Q: The target is an Activator of Hsp90 ATPase homologue 1/2-like C-terminal domain-containing protein, with this sequence: MKSIQQKYIINAPLAKVWQALVDPSLIEDWGGGPAKMGDQAGFEFELWGGDIYGKNIEVVPQSKLVQEWTAGEWNQPSKVTLTLSGKGNKTTVELLHEDVPDGETLEFEDGWKTNYLGPLKEYAENFL

The starting design is a 63-residue minibinder: SLVEKIEDLIEELEDIKRKLRKLHSEISSESKPAKEKLRIAYREVNFALYNARRIAKEILRSQ

Computed backbone of the complex, before any changes:
């Protein structure tokens, strides 16, 4: 099991970046759909039509999202922590993704950049 | 090769995405229906990019 850490500076207000994480309509706009997502602890979510699925574990609005993430037939979920901070039109998003299967780590490291937080950053900066 | 063809398509989709973003920024805010259609097109290109990348990875795993 391995961990992934990434940091993004997004030129958009904190509240809007938060909505891009938890609003399924916005998730679909930046390319994470088909999506089921909500902003409550215990919510069972799906991204990319179920390629990734899991559960919200902790939700602190505009501050912290902790999720269990599963892909395919993994033996156990991984853990994703997204921590947000920011002021004005700048938001910092810090990713910690723990318990990633060793064979999946490089793919998920790249996928966060190319399929999730990269597209989310671009969307938030240009459309929100 | 098949992987190379798919990677070429991914590059083309990325270029289309950049053009849609640029056009969206260039269209007047008073042209709301046009900006909305561009947002939808941008969303659909993002869906296509995700799936194209999945295709490339699945082909590589099967080789």
């Amino acid at each position: 099991m391995k961990s992934i850490q990434q940091k993004y500076i997004i030129n958009a207000p904190l509240a809007k970046v938060w909505q891009a994480l938890v609003d399924p309509s916005l998730i679909e706009d930046w390319g994470g759909g088909p999506a089921k997502m909500g902003d409550q602890a215990g919510f069972e979510f799906e991204l990319w039509g179920g390629d990734i699925y899991g559960k919200n574990i902790e939700v602190v609005p505009q501050s912290k999202l902790v999720q269990e993430w599963t892909a395919g037939e993994w033996n156990q979920p991984s853990k994703v922590t997204l921590t947000l901070s920011g002021k004005g039109n700048k938001t910092t998003v810090e990713l910690l993704h723990e318990d990633v299967p060793d064979g999946e780590t490089l793919e998920f490291e790249d996928g966060w950049k190319t399929n999730y937080l990269g597209p989310l950053k671009e969307y938030a900066e240009n459309f929100l | 090769s098949l992987v190379e063809k798919i990677e070429d398509l991914i590059e083309e989709l990325e270029d289309i995405k950049r053009k849609l973003r640029k056009l969206h920024s260039e269209i007047s805010s008073e042209s709301k229906p046009a900006k909305e259609k561009l947002r939808i097109a941008y969303r659909e290109v993002n869906f296509a990019l995700y799936n194209a990348r999945r295709i490339a990875k699945e082909i590589l795993r099967s080789q």

Where does it sit?

A: Its two helices face a site that combines the target's acidic E28, D29, D51 and E122, aromatic W48 and F127, and a glycine-rich loop around G31. All structures and binding effects described here are computed predictions, not experimental measurements.

Q: The first variant makes the binder replacements N46G, Y50R and R54Y. What happens?

A: N46 hydrogen-bonds to the backbone of target W30, Y50 contacts target W48, D51 and N115, and R54 pairs with target E107. The variant ranks far worse than the start, which remains the reference, the best design so far. No reliable pose emerges; lost contacts and a helix-loosening glycine may both contribute.

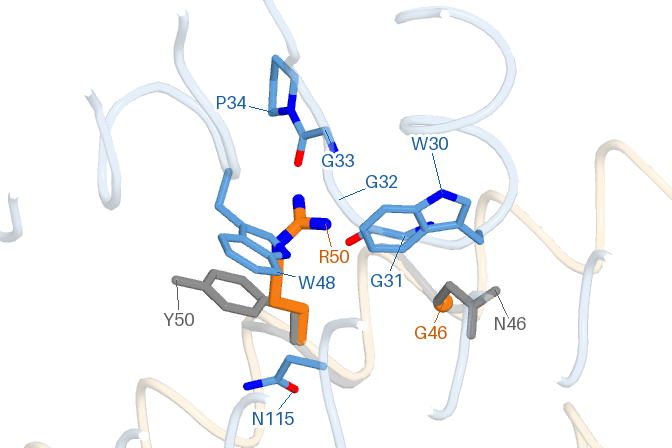
Y50R and N46G laid onto the starting pose, with old side chains gray, new ones orange, and target residues including W30, G31 and W48 blue. Only one of the repeated predictions is pictured each time, with dashes for its possible hydrogen bonds; some don't hold up in repeat predictions, and the text doesn't count them.

Q: What about N46S with R54P, at two of those positions?

A: Giving up the same asparagine and arginine this way is predicted to impair binding. The binder's placement is uncertain, though proline plausibly disrupts helix 2.

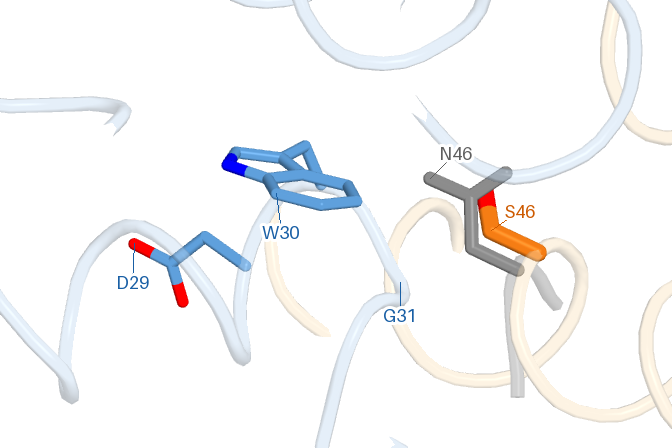
N46S beside target D29, W30 and G31.

Q: And S31D, A34L and L38V?

A: These positions, in the loop and helix 2, have no steady target contact. The variant ranks better and becomes the reference. The new residues make no steady contact either. Binder Y50 gains packing on target P34, while K17 and Y42 lose polar bonds to target E122, and R39 loses packing on target D29. These shifts do not explain the gain.

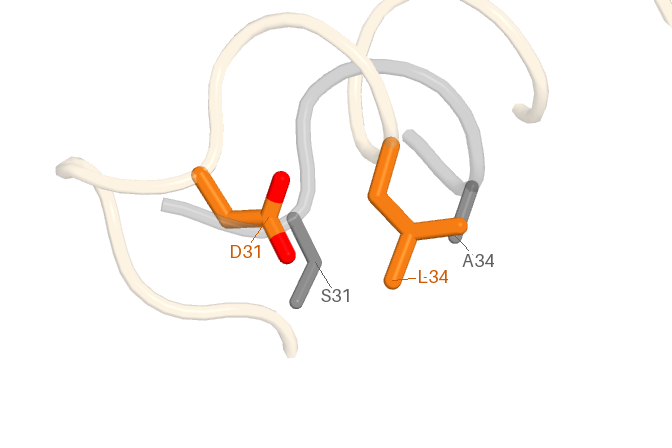
S31D and A34L, with no target residue near enough to draw.

Q: How do K17W, H24V and F47R fare?

A: K17 grazes target W30, H24 rests on target F127, and F47 covers target E28, G33 and P34. This is expected to be a much weaker binder, with no dependable pose. Arginine may suit the glycine-proline surface poorly, but its effect is not isolated.

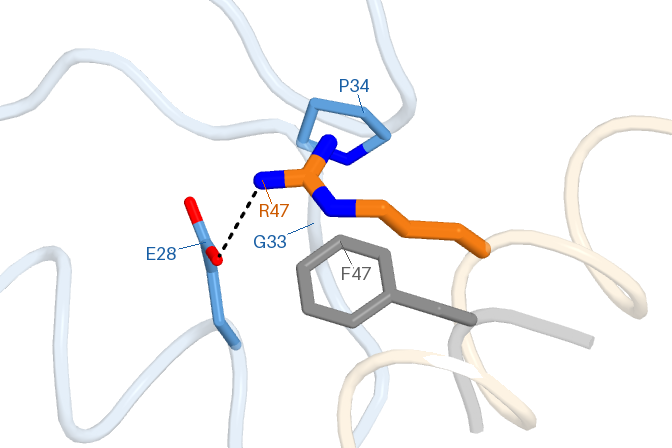
F47R near target E28, G33 and P34.

Q: What if Y42M accompanies F47H?

A: Y42 lies against target Y123 and F127, and F47 against the glycine-rich loop. Replacing both is predicted to impair binding severely. The complex cannot be modelled confidently, perhaps because both patches need large rings to pack against.

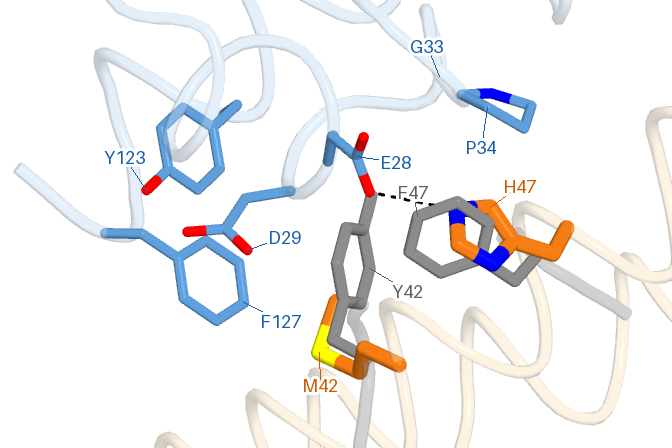
F47H and Y42M with target P34, Y123 and F127.

Q: What do R21K and H24A do?

A: R21 forms a salt bridge with target E122 and touches target N126 and F127; H24 also meets that phenylalanine. The pair ranks worse. Lysine keeps the bridge but loses target F127, which alanine still touches. Smaller side chains probably cover this patch less well, despite added contacts from binder K35, V38 and R39.

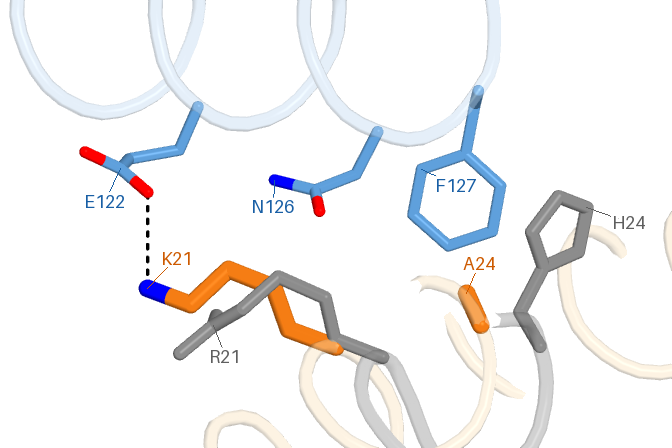
R21K and H24A facing target E122, N126 and F127.

Q: And R43Q alone?

A: R43 lies along target E28 and D29, forming a salt bridge with the latter. Glutamine ranks far worse and leaves the pose unresolved. This acidic patch likely needs a positive partner.

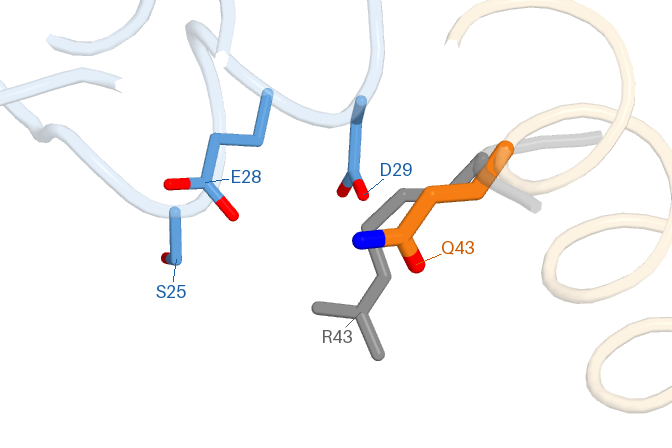
R43Q beside target S25, E28 and D29.

Q: What comes of L23I with R54K?

A: Neither old residue steadily contacts the target in the current reference. The variant is expected to be a much stronger binder, and both replacements carry forward. K54 forms a salt bridge with target D51, while I23 makes no steady contact. The new charge pair is the likelier cause, though the two are not tested separately.

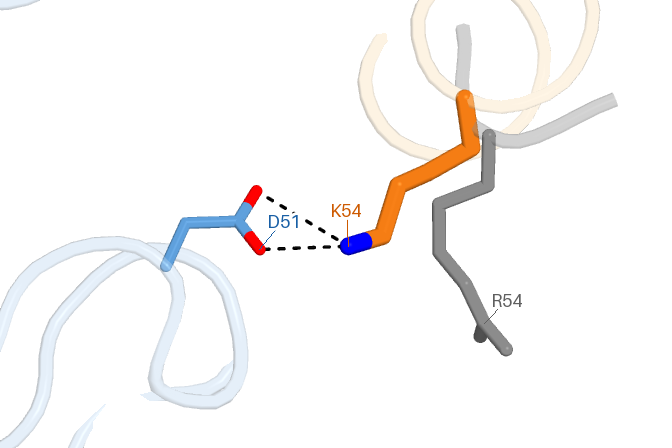
R54K with target D51.

Q: How about D15E and Y50F?

A: D15 has no stable target partner, and Y50 now rests on target P34 and W48. The result ranks worse. Phenylalanine keeps that packing and E15 stays uninvolved, so the contacts offer no explanation, although the missing hydroxyl could matter.

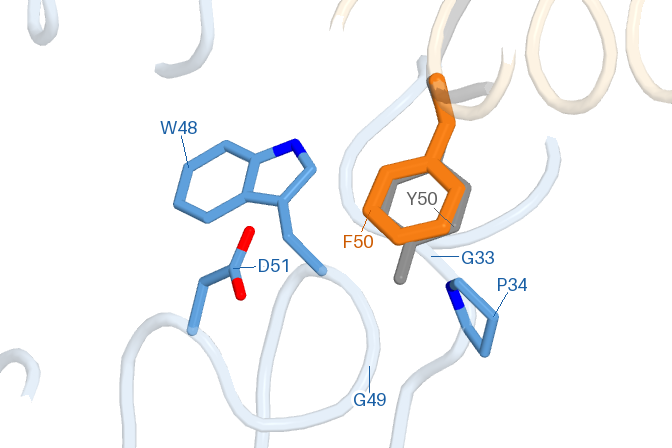
Y50F among target P34, W48 and D51.

Q: What follows from H24F and R39H?

A: H24 now hydrogen-bonds to the backbone of target N126, R39 pairs with target D29, and both touch target F127. Together the replacements are predicted to impair binding greatly. No trustworthy pose results, possibly because phenylalanine cannot supply that hydrogen bond and histidine is mostly uncharged.

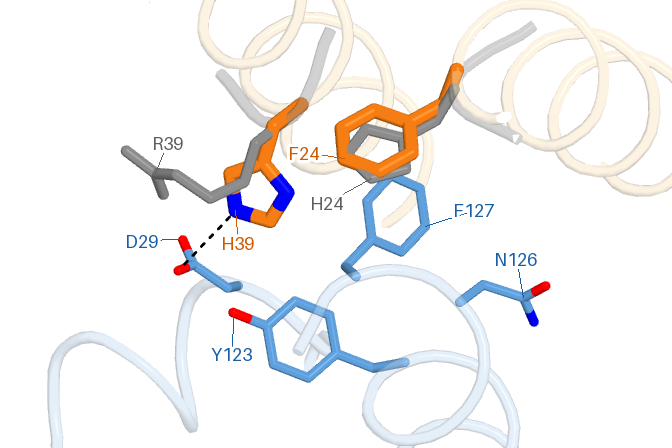
R39H and H24F near target D29, N126 and F127.

Q: And H24N by itself, replacing that histidine against target N126 and F127?

A: It is predicted to improve binding and joins the reference. Asparagine keeps both contacts and adds a hydrogen bond to the side chain of target N126. Binder R21 gains a backbone hydrogen bond with that residue but leaves target F127; binder V38 and R39 gain packing on target F127 and D29, respectively. The compact amide seems to fit this polar spot more closely.

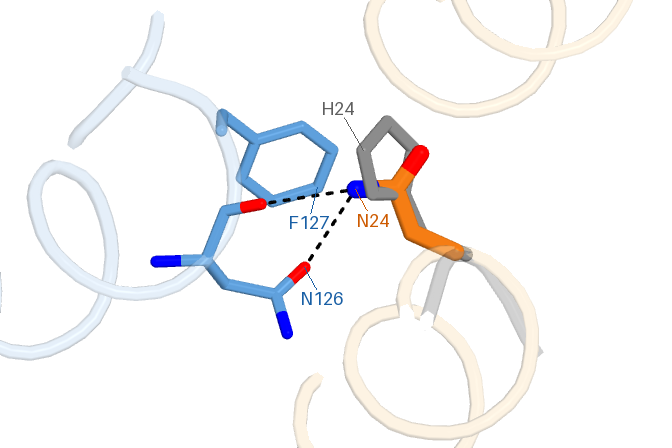
H24N beside target N126 and F127.

Q: What does R21K do on its own?

A: R21 packs against target E122 and N126, with a salt bridge to one and a backbone hydrogen bond to the other. Lysine ranks worse. The bridge survives, but the hydrogen bond and packing on target E122 disappear. Binder N24 also loses its added bond, and V38 its packing. Charge alone appears insufficient.

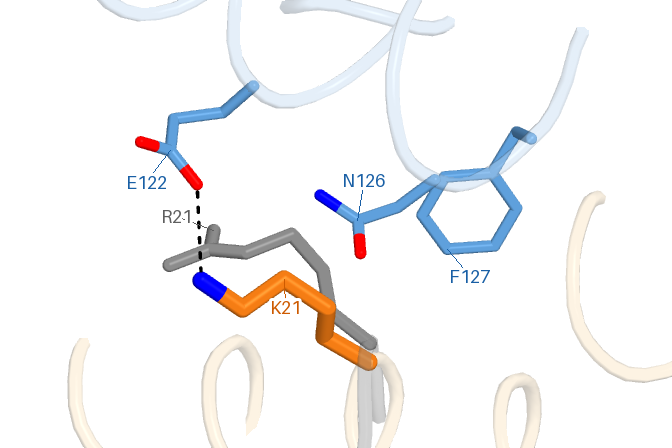
R21K with target E122, N126 and F127.

Q: Suppose V3E, R21K and Y50F come together?

A: V3 has no steady target contact, R21 holds target E122 and N126, and Y50 meets target P34 and W48. This is expected to be a weaker binder. Lysine brings the same losses, binder R39 slips off target F127, and F50 keeps its packing. R21K may be enough to explain the decline.

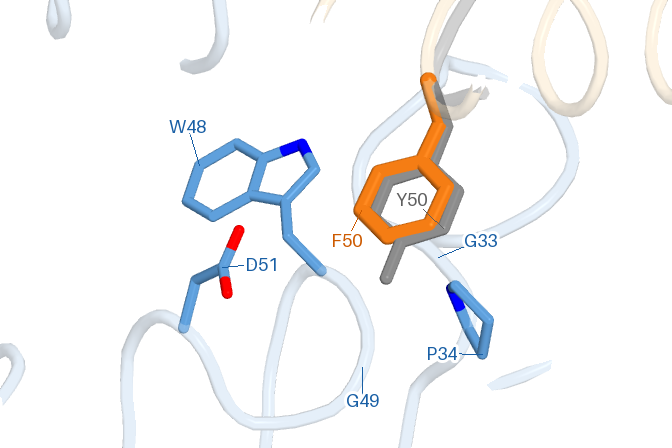
Y50F near target P34, W48 and G49.

Q: What about S25N, Y42R and N46L?

A: Binder S25 only brushes target N126, and Y42 sits on target Y123 and F127. N46 touches target G31 and now hydrogen-bonds to the backbone of target D29. The variant ranks far worse, without a credible pose. Charge in the aromatic patch and leucine's inability to make that bond are plausible causes.

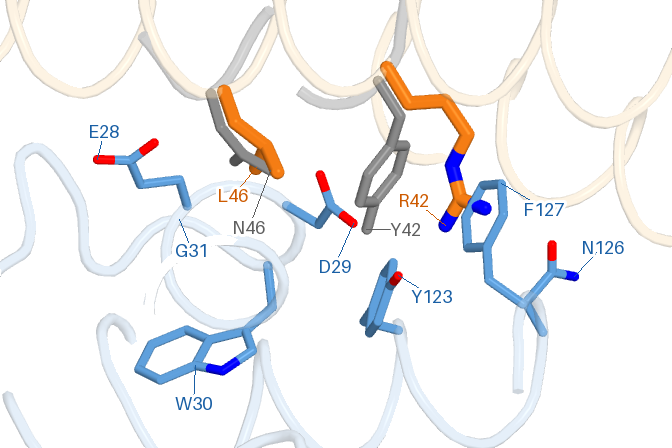
N46L and Y42R laid onto the reference pose, near target D29, G31, Y123 and F127.

Q: How do R21Y and R39N compare?

A: The arginines form salt bridges with target E122 and D29, respectively. Exchanging them is predicted to impair binding. Y21 retains the packing and backbone hydrogen bond, and N39 hydrogen-bonds to target D29 and Y123. Both bridges vanish, along with binder V38's packing, and neutral contacts apparently do not compensate.

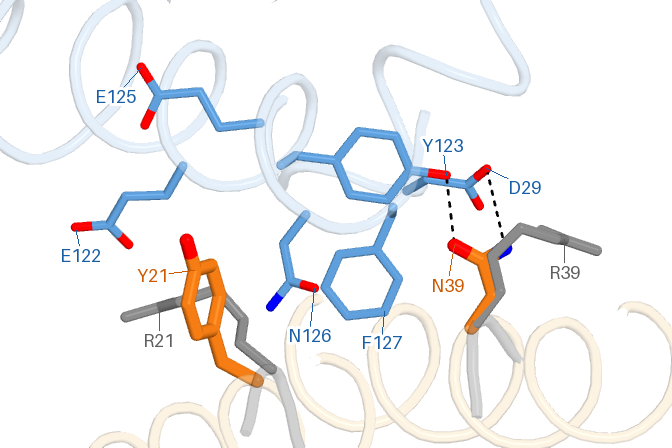
R21Y and R39N with target D29, E122, Y123 and N126.

Q: And R21K, F47M and Y50F?

A: R21 engages target E122 and N126, F47 spans target E28, G33 and P34, and Y50 meets target P34 and W48. The combination is expected to be a far weaker binder. K21 and F50 behave as before, while methionine reaches only target P34. Since R21K and Y50F cost less alongside V3E, losing the ring at 47 probably deepens the drop.

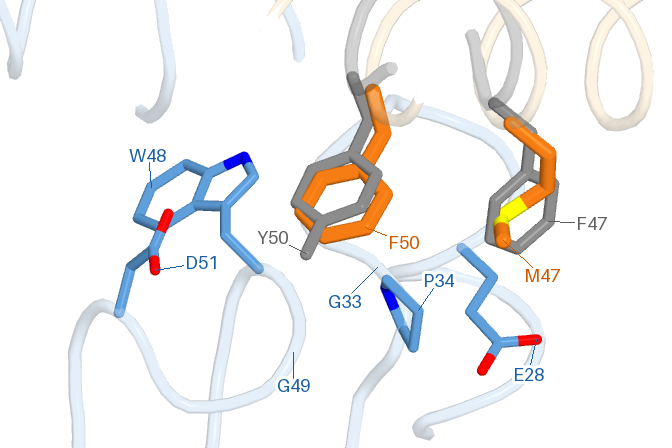
Y50F and F47M beside target E28, G33, P34 and W48.

Q: What happens with R43F?

A: R43 now forms salt bridges with both target E28 and D29. Phenylalanine ranks far worse, and the binder cannot be placed reliably. As with glutamine, the lost positive charge is the likely reason.

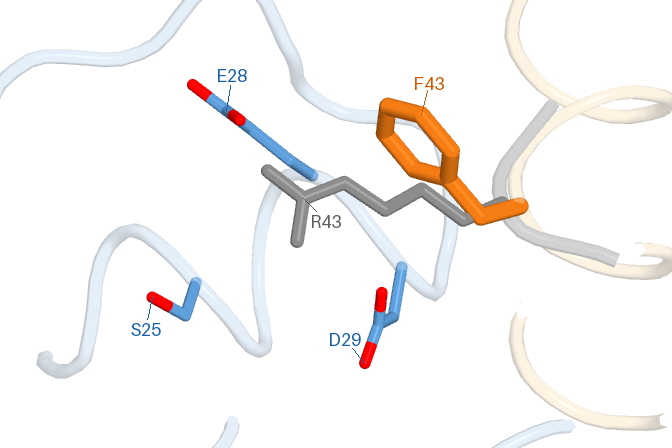
R43F near target S25, E28 and D29.

Q: Which design is best overall?

A: The one carrying L23I, H24N, S31D, A34L, L38V and R54K. It ranks far better than the start and has a confidently predicted interface.

Its sequence is: SLVEKIEDLIEELEDIKRKLRKINSEISSEDKPLKEKVRIAYREVNFALYNARKIAKEILRSQ

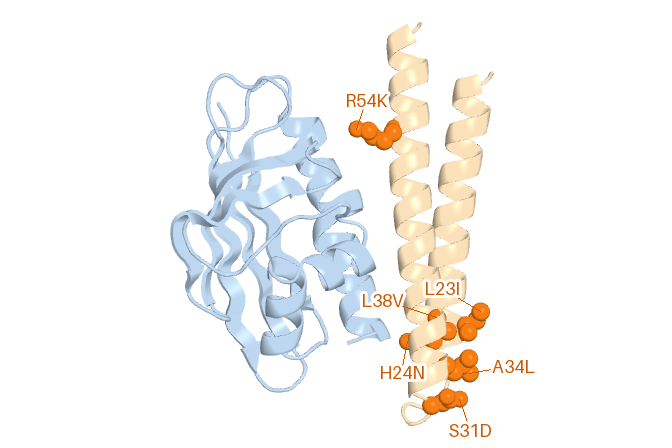
The final complex, with the target pale blue, the binder pale orange and side chains that differ from the start as orange spheres.

Q: What does this target want from a binder?

A: The predictions favor positive side chains facing its acids: R43 at target E28 and D29, R39 at target D29, R21 at target E122, and K54 at target D51. They favor aromatic Y42 against target Y123 and F127, with V38 alongside, and F47 and Y50 around target P34. Small amides supply hydrogen bonds, N24 to target N126 and N46 to the backbone of target D29.

Single replacements give the clearest guidance: keep arginine at 21 and 43, and prefer asparagine to histidine at 24. Combined replacements suggest, less firmly, avoiding neutral residues at the salt bridges, loss of the large rings, phenylalanine at 50, and glycine or proline within helix 2.